Biochemist: The target is a single-stranded DNA binding protein Ssb-like OB fold domain-containing protein from Thorarchaeota archaeon.

Target sequence: MISETRKVDIAELEPKMGDINVSFKVLEKGEINEVTSRSDGSTHRVTDAVVGDSTGTVVIPLWDDSIENLEIGTTYELTNAHTGLFRGNLRLKFGRESELKNVDEEIEEVDFDNDMSQASHDRRRSNRW

Starting nanobody, numbered sequentially: QVQLQESGGGLEQAGDSLRLSCAASGLTSSSNTAGWFRQAPGKEREFVAYISSSGKIIYYTNSVKGRFTISRDNAKNTVYLQMNSLKPEDTAVYYCARAPAFLSLTSISSYDYWGQGTQVTVSS

Modelled complex:
Amino acid sequence: MISETRKVDIAELEPKMGDINVSFKVLEKGEINEVTSRSDGSTHRVTDAVVGDSTGTVVIPLWDDSIENLEIGTTYELTNAHTGLFRGNLRLKFGRESELKNVDEEIEEVDFDNDMSQASHDRRRSNRW
Amino acid sequence: QVQLQESGGGLEQAGDSLRLSCAASGLTSSSNTAGWFRQAPGKEREFVAYISSSGKIIYYTNSVKGRFTISRDNAKNTVYLQMNSLKPEDTAVYYCARAPAFLSLTSISSYDYWGQGTQVTVSS
């Protein structure tokens, strides 16, 4: 039985999803942090990236070579992805079986106003400025 | 130490153009989203325009689309806002902002570094 993966729009993302395919445009990459693995002392690089489609935006952590391999402004399909939470905020994540592919049709429009990762900014809906 | 300095504000007539500049020091240019925000008297500060660190991704609030153009020169660590077809409702203090945080690209709370602002006044 082959597990069926499904294509999911960013606005449809929910916690604890697995085996999903998501197409997105890379909008920005954050500061790179270095992390040393406790298990073997190796150094890893990580950044959060913001990605989007016509339905919204979401954060995806990028590790090591993925930081350079994903280019701002380029559209990709990520296969066999999953979602998780970081401090209550939704994240799109690479799975063990994930592949990243360039796609023929670029995403032209992004909904910057539907941030699926925004829980900390919407807490109690208070004015934070 | 991070410092942002806006310049280029002034008094214009409706229909005229104005170019704002924002020079930054103390930042690494490769990691910084930049945005322009504005605050009219008696109103909250609002998003105007966003440009990614590479310059490839740009987004505008609806009221300025087609009239304003954001750009950047990373060699000079400077971000620009070309404002064409000015209207009286564009009257505001304009702030540039730079962000390491990525929870919302159009939200004030996503930006850690701000300039002091430059006044733009548009008379009818």

Structural biologist: Every structure and change in binding here is computed, not measured.

Biochemist: Does the binder do worse with Ser54→Asn in CDR2?

Structural biologist: No, it is predicted to bind far better. Both residues rest against the target's Ile72, so the contacts don't explain the gain, though asparagine's longer amide may reach the target backbone more easily. This becomes the working design.

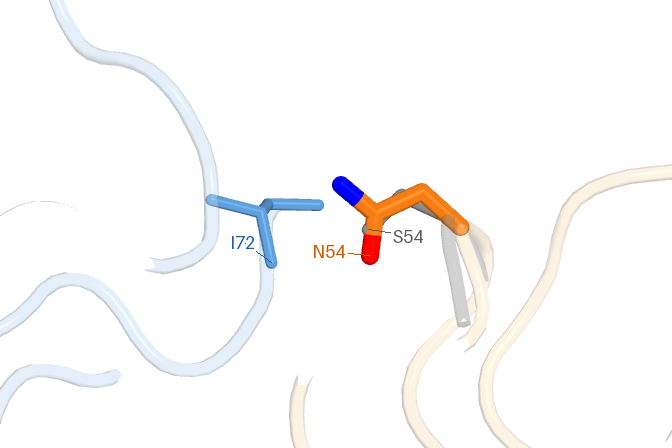
Ser54→Asn beside Ile72, with the old side chain gray, the new one orange and target residues blue. The close-ups each come from a single predicted structure, whose polar contacts are dashed; a bond that most other predictions lack is treated as absent in the text.

Biochemist: What would you anticipate from Ile57→Val in CDR2 with Phe102→Leu in CDR3?

Structural biologist: A predicted improvement. Valine keeps the target's Leu27 and Phe112 but gives up Lys25 and Gly73. Leucine, like phenylalanine, lies against target Glu28, Lys29, Gly30 and Val50. Smaller hydrophobic groups may fit more comfortably, though neither swap can take sole credit. Both carry forward.

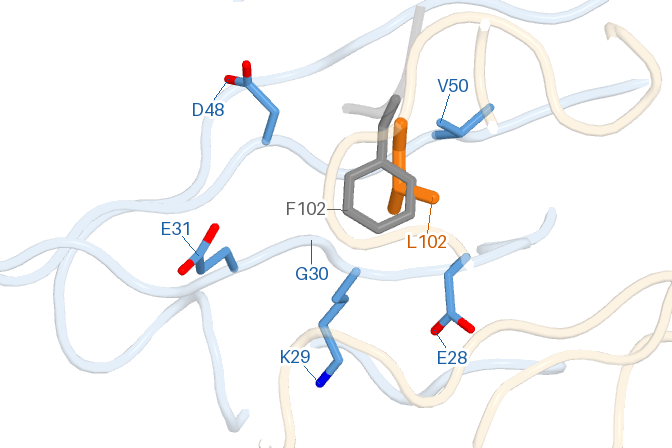
Phe102→Leu with target residues Glu28 through Glu31, Asp48 and Val50.

Biochemist: Would I regret ordering Val57→Thr?

Structural biologist: Not really; modelled binding is about the same. Threonine still touches the target's Leu27 and adds a hydrogen bond to its backbone, but loses Phe112, perhaps an even trade. Valine stays.

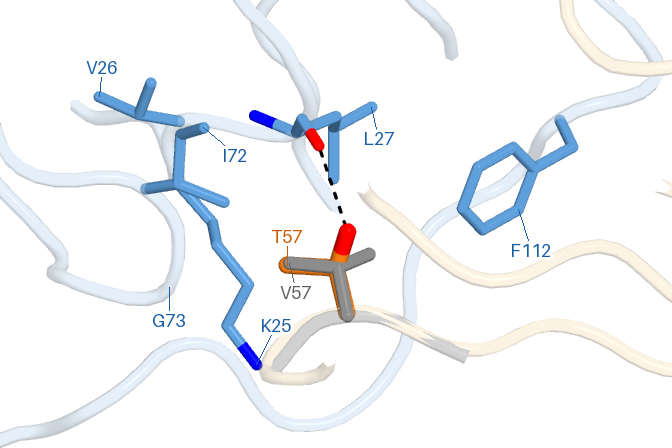
Val57→Thr near target Leu27 and Phe112.

Biochemist: Is Val57→Leu with Tyr59→Asn, both in CDR2, beneficial, detrimental or neutral?

Structural biologist: Strongly detrimental, by prediction. Previously, valine touched the target's Leu27 and Phe112, while tyrosine lay against Phe112 and hydrogen-bonded to Asp113. Now the binder can't be placed reliably, so the new contacts are unknown. Losing the aromatic ring is one plausible cause.

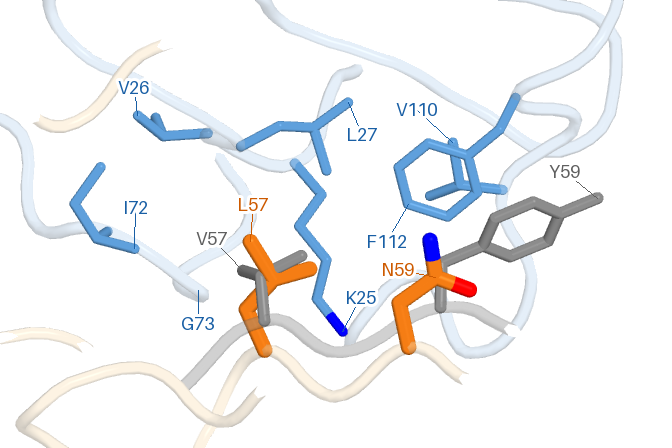
Val57→Leu and Tyr59→Asn with target residues including Leu27, Val110 and Phe112.

Biochemist: Which way does affinity move with Thr33→Ala in CDR1 and Leu103→Arg in CDR3?

Structural biologist: Upward, in the prediction. Alanine still touches the target's Glu28, without threonine's hydrogen bond. Leucine grazed target Arg91 and Asp115; arginine grazes Val50 and Asp115, and its positive charge may suit that acidic neighborhood.

Elsewhere, binder Leu102 gains target Asp48, and binder Thr106 gains contact with Phe112 and a hydrogen bond to Asp113. Binder Tyr50 loses its bond to Leu27's backbone, and Val57 leaves Phe112. I can't divide the credit, and both swaps join the working design.

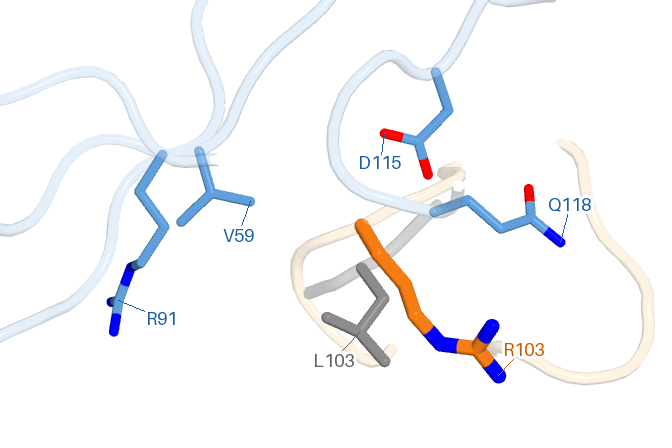
Leu103→Arg with target Val59, Arg91, Asp115 and Gln118.

Biochemist: Is binding worse after Ser104→Gly and Ser107→Leu in CDR3?

Structural biologist: No, it is computed to be about the same. Glycine keeps serine's backbone hydrogen bond to the target's Asp115 but loses the packing there. Position 107 goes from no stable contact to just brushing target Gln118. Neither swap is kept.

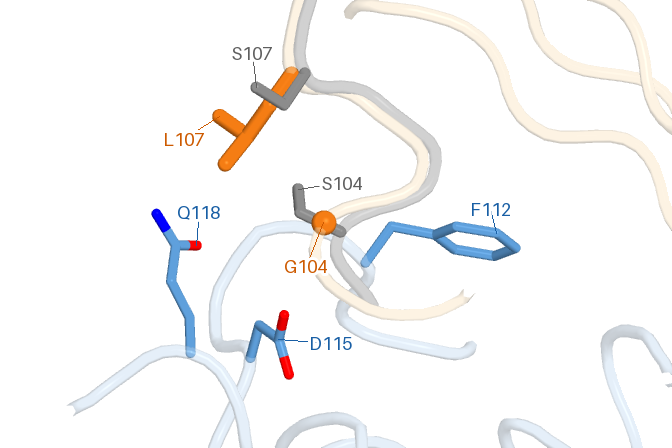
Ser104→Gly and Ser107→Leu with target Phe112, Asp115 and Gln118.

Biochemist: What do you expect from Ser104→Val?

Structural biologist: A predicted decline. Valine retains both the backbone bond and the packing with the target's Asp115, but binder Tyr59 loses its hydrogen bond to target Asp113. A branched, greasy side chain may sit awkwardly beside the carboxylate and shift the interface.

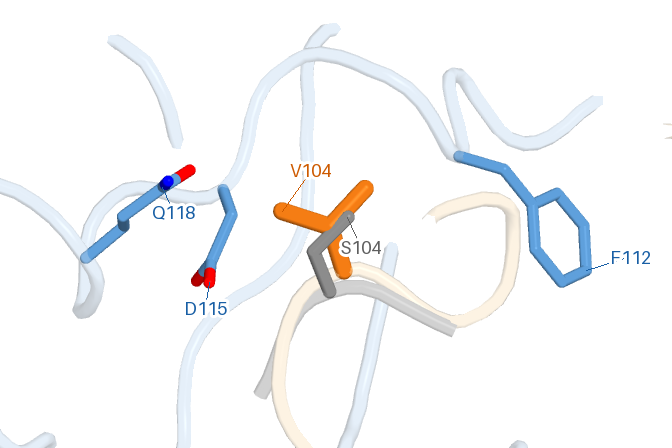
Ser104→Val with target Phe112, Asp115 and Gln118.

Biochemist: Would I be sorry to order Ser29→Phe in CDR1 with Ser104→Gly?

Structural biologist: Probably; predicted binding gets worse. Neither residue at 29 holds a target contact, glycine keeps the backbone bond to target Asp115, and binder Ala33 even gains a backbone bond to Glu28. The contacts leave this decline unexplained.

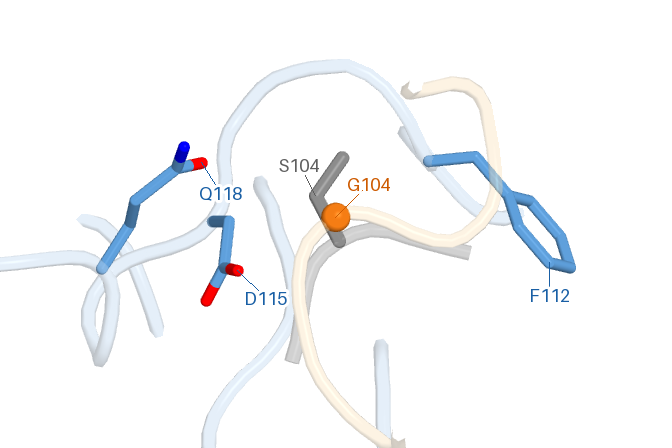
Ser104→Gly with target Phe112, Asp115 and Gln118.

Biochemist: How would you label Ser104→Gly alone?

Structural biologist: Neutral, as modelled. The packing on target Asp115 goes and the backbone bond remains, while binder Val57, Leu102 and Arg103 pick up target Phe112, Ala49 and Asn89, respectively. Serine's side chain seems dispensable, which points to Phe29 as the previous candidate's problem. The working design keeps serine.

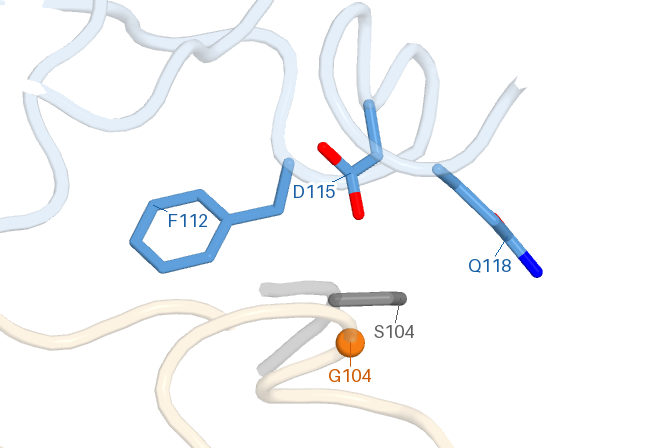
Ser104→Gly on its own, near target Phe112, Asp115 and Gln118.

Biochemist: Where does affinity go with the binder's Asp112→Ala, in CDR3?

Structural biologist: Nowhere much, by prediction. Neither side chain engages the target consistently. Binder Tyr50 regains its bond to the backbone of target Leu27, without evident benefit, and aspartate stays.

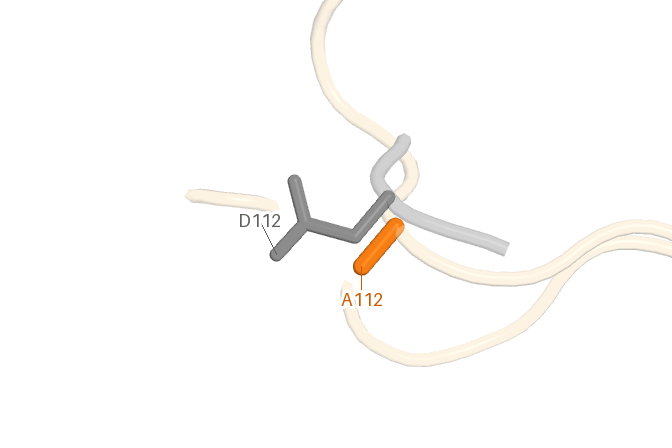
The binder's Asp112→Ala, with no target residue close enough to draw.

Biochemist: Does Ser107→Leu alone make a worse binder?

Structural biologist: No, expected binding is about the same. Neither residue makes a lasting target contact, so the added hydrophobic surface presumably has nothing to settle against. It isn't adopted.

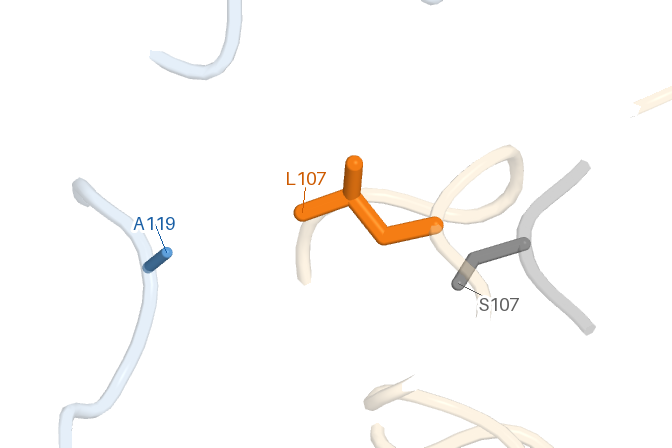
Ser107→Leu near target Ala119.

Biochemist: What would come of Lys56→Met in CDR2 with Thr106→Ile in CDR3?

Structural biologist: Essentially no predicted change. Methionine, like lysine, only skims the target's Ile72 and Gly73. Isoleucine keeps target Phe112 and replaces threonine's hydrogen bond to Asp113 with packing, while binder Leu105 gains Glu28. Packing may make up for the lost bond. The working design stands.

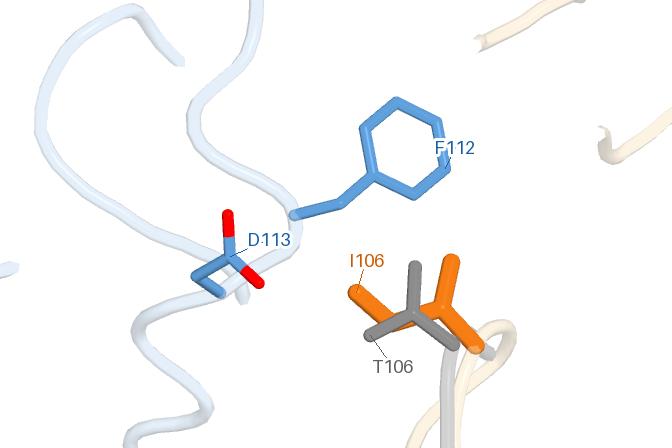
Thr106→Ile with target Phe112 and Asp113.

Biochemist: Are Val57→Pro and Tyr59→Glu an order I'd regret?

Structural biologist: Probably; modelled binding is far worse. Proline adds the target's Ile72 and Gly73 to valine's Leu27 contact, and glutamate still touches Phe112. But positions 59 and 106 both lose their hydrogen bonds to target Asp113. Glutamate may repel that aspartate, and proline may distort the binder's backbone.

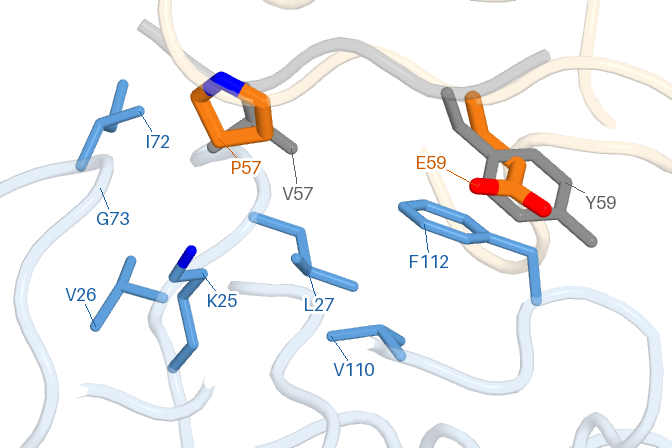
Val57→Pro and Tyr59→Glu with target residues including Leu27, Ile72, Gly73 and Phe112.

Biochemist: Which label fits Val57→Leu with Leu105→Ile in CDR3?

Structural biologist: Detrimental, with a large predicted loss. Leu57 reaches beyond the target's Leu27 to Ile72 and Gly73, while Ile105 keeps Phe112 but loses Val50. Binder Tyr50 comes off Phe112, and Tyr59 loses its bond to Asp113. Binder Asn54 also loses the hydrogen bond it makes to Ile72's backbone in the working design. Either altered shape could unseat the interface, although both candidates containing Leu57 fare badly.

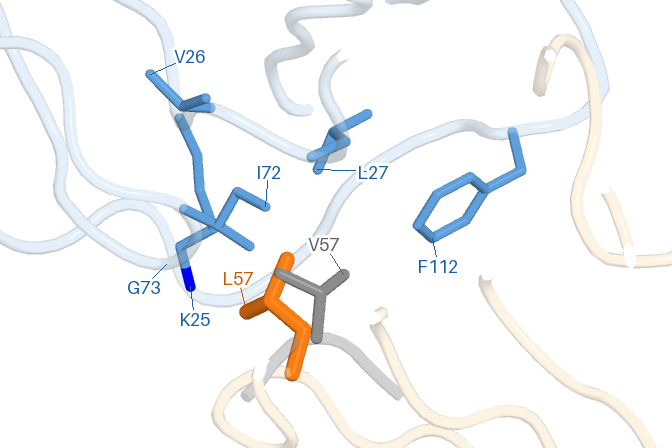
Val57→Leu with target residues including Leu27, Ile72, Gly73 and Phe112.

Biochemist: Which direction does Ser29→Asp take affinity?

Structural biologist: The computed affinity stays about level. Aspartate, like serine, has no persistent target contact, and binder Leu102 loses target Asp48 at no apparent cost. Position 29 seems to tolerate a small polar residue better than a bulky ring. Serine remains.

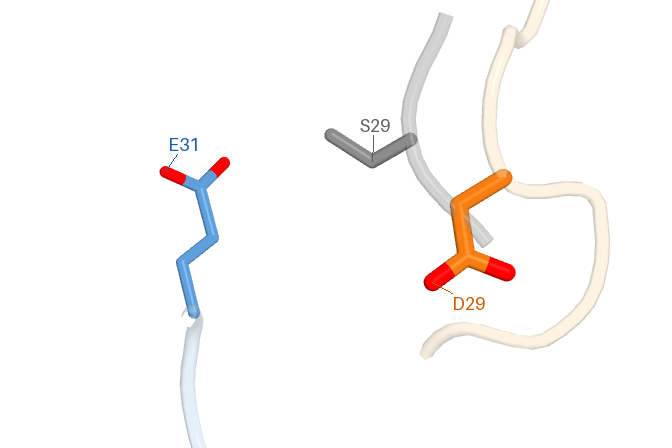
Ser29→Asp near target Glu31.

Biochemist: Is the binder worse with Arg103→Gln and Thr106→Arg?

Structural biologist: Yes, it is predicted to bind worse. Glutamine trades arginine's light contacts for others, around the target's Asn89, Arg91 and Gln118. Arg106 forms a salt bridge with target Asp113, but Phe112 loses contact with binder positions 50, 105 and 106, and Tyr59 loses its Asp113 bond. The salt bridge apparently can't repay those losses, though removing the charge at 103 may also matter.

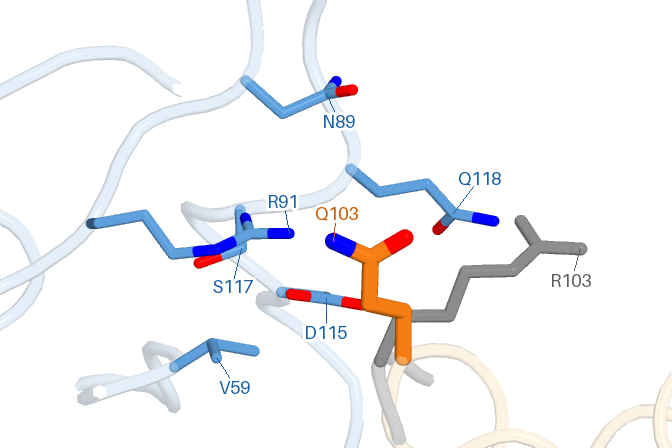
Arg103→Gln with target residues including Asn89, Arg91, Asp115 and Gln118.

Biochemist: What would you anticipate from Asn54→Ser with Val57→Ile?

Structural biologist: A decline in predicted binding. Serine loses asparagine's bond to the backbone of target Ile72 and now hardly reaches that residue. Isoleucine adds target Lys25, Gly73 and Phe112, while binder Lys56 gains Ile72 and Thr106 loses Phe112. Both swaps revert to starting residues, and the result fits the earlier gain from Asn54 alone.

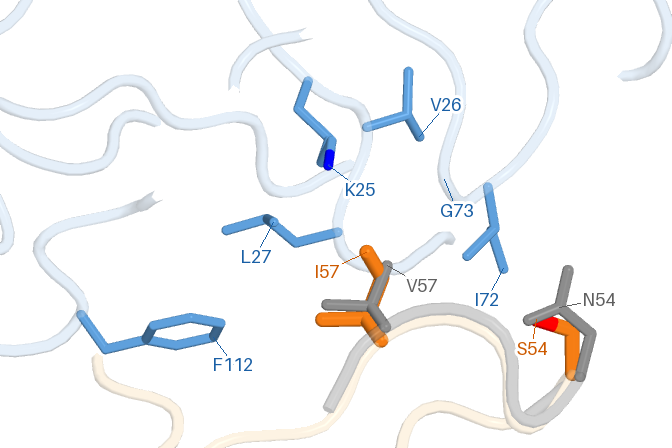
Val57→Ile and Asn54→Ser with target residues including Lys25, Leu27, Ile72 and Phe112.

Biochemist: Which design comes out best overall?

Structural biologist: The one carrying Thr33→Ala, Ser54→Asn, Ile57→Val, Phe102→Leu and Leu103→Arg. It has a confidently modelled interface and is predicted to bind far better than the start.

Its sequence: QVQLQESGGGLEQAGDSLRLSCAASGLTSSSNAAGWFRQAPGKEREFVAYISSNGKVIYYTNSVKGRFTISRDNAKNTVYLQMNSLKPEDTAVYYCARAPALRSLTSISSYDYWGQGTQVTVSS

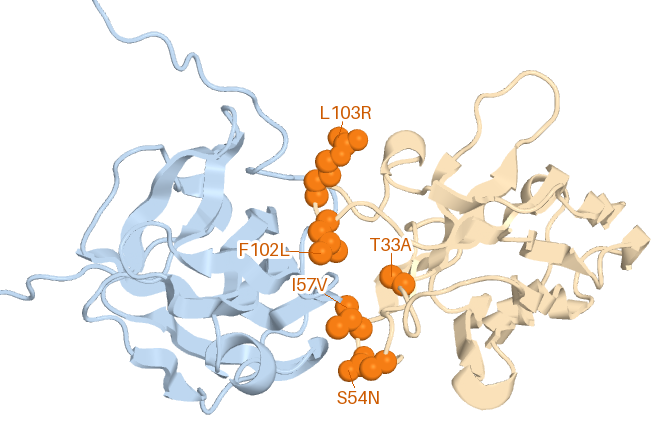
The whole final complex, with the target pale blue, the binder pale orange and side chains that differ from the start as orange spheres.

Biochemist: So what does this target want from a binder?

Structural biologist: The predictions favor hydrophobic cover for the target's Leu27, Val50 and Phe112, bordered by hydrogen bonds. In CDR2, that means Asn54 reaching Ile72's backbone, a compact valine or threonine at 57 against Leu27, and Ser53 bonding to Glu28, which CDR1's Ala33 also touches. Binder Tyr50 and Tyr59 lie against Phe112, with Tyr59 also bonding to Asp113.

In CDR3, they favor leucines at 102 and 105 over target Val50, serine or glycine at 104 with its backbone bonded to Asp115, and threonine or isoleucine at 106 against Phe112. Arg103 belongs to the best design, though its own contribution is unresolved.

They argue against valine at 104 and probably phenylalanine at 29. With less certainty, since these swaps come in pairs, they also disfavor leucine or proline at 57, replacing Tyr59, isoleucine at 105, and a salt bridge at 106 gained at the expense of packing on the target's Phe112.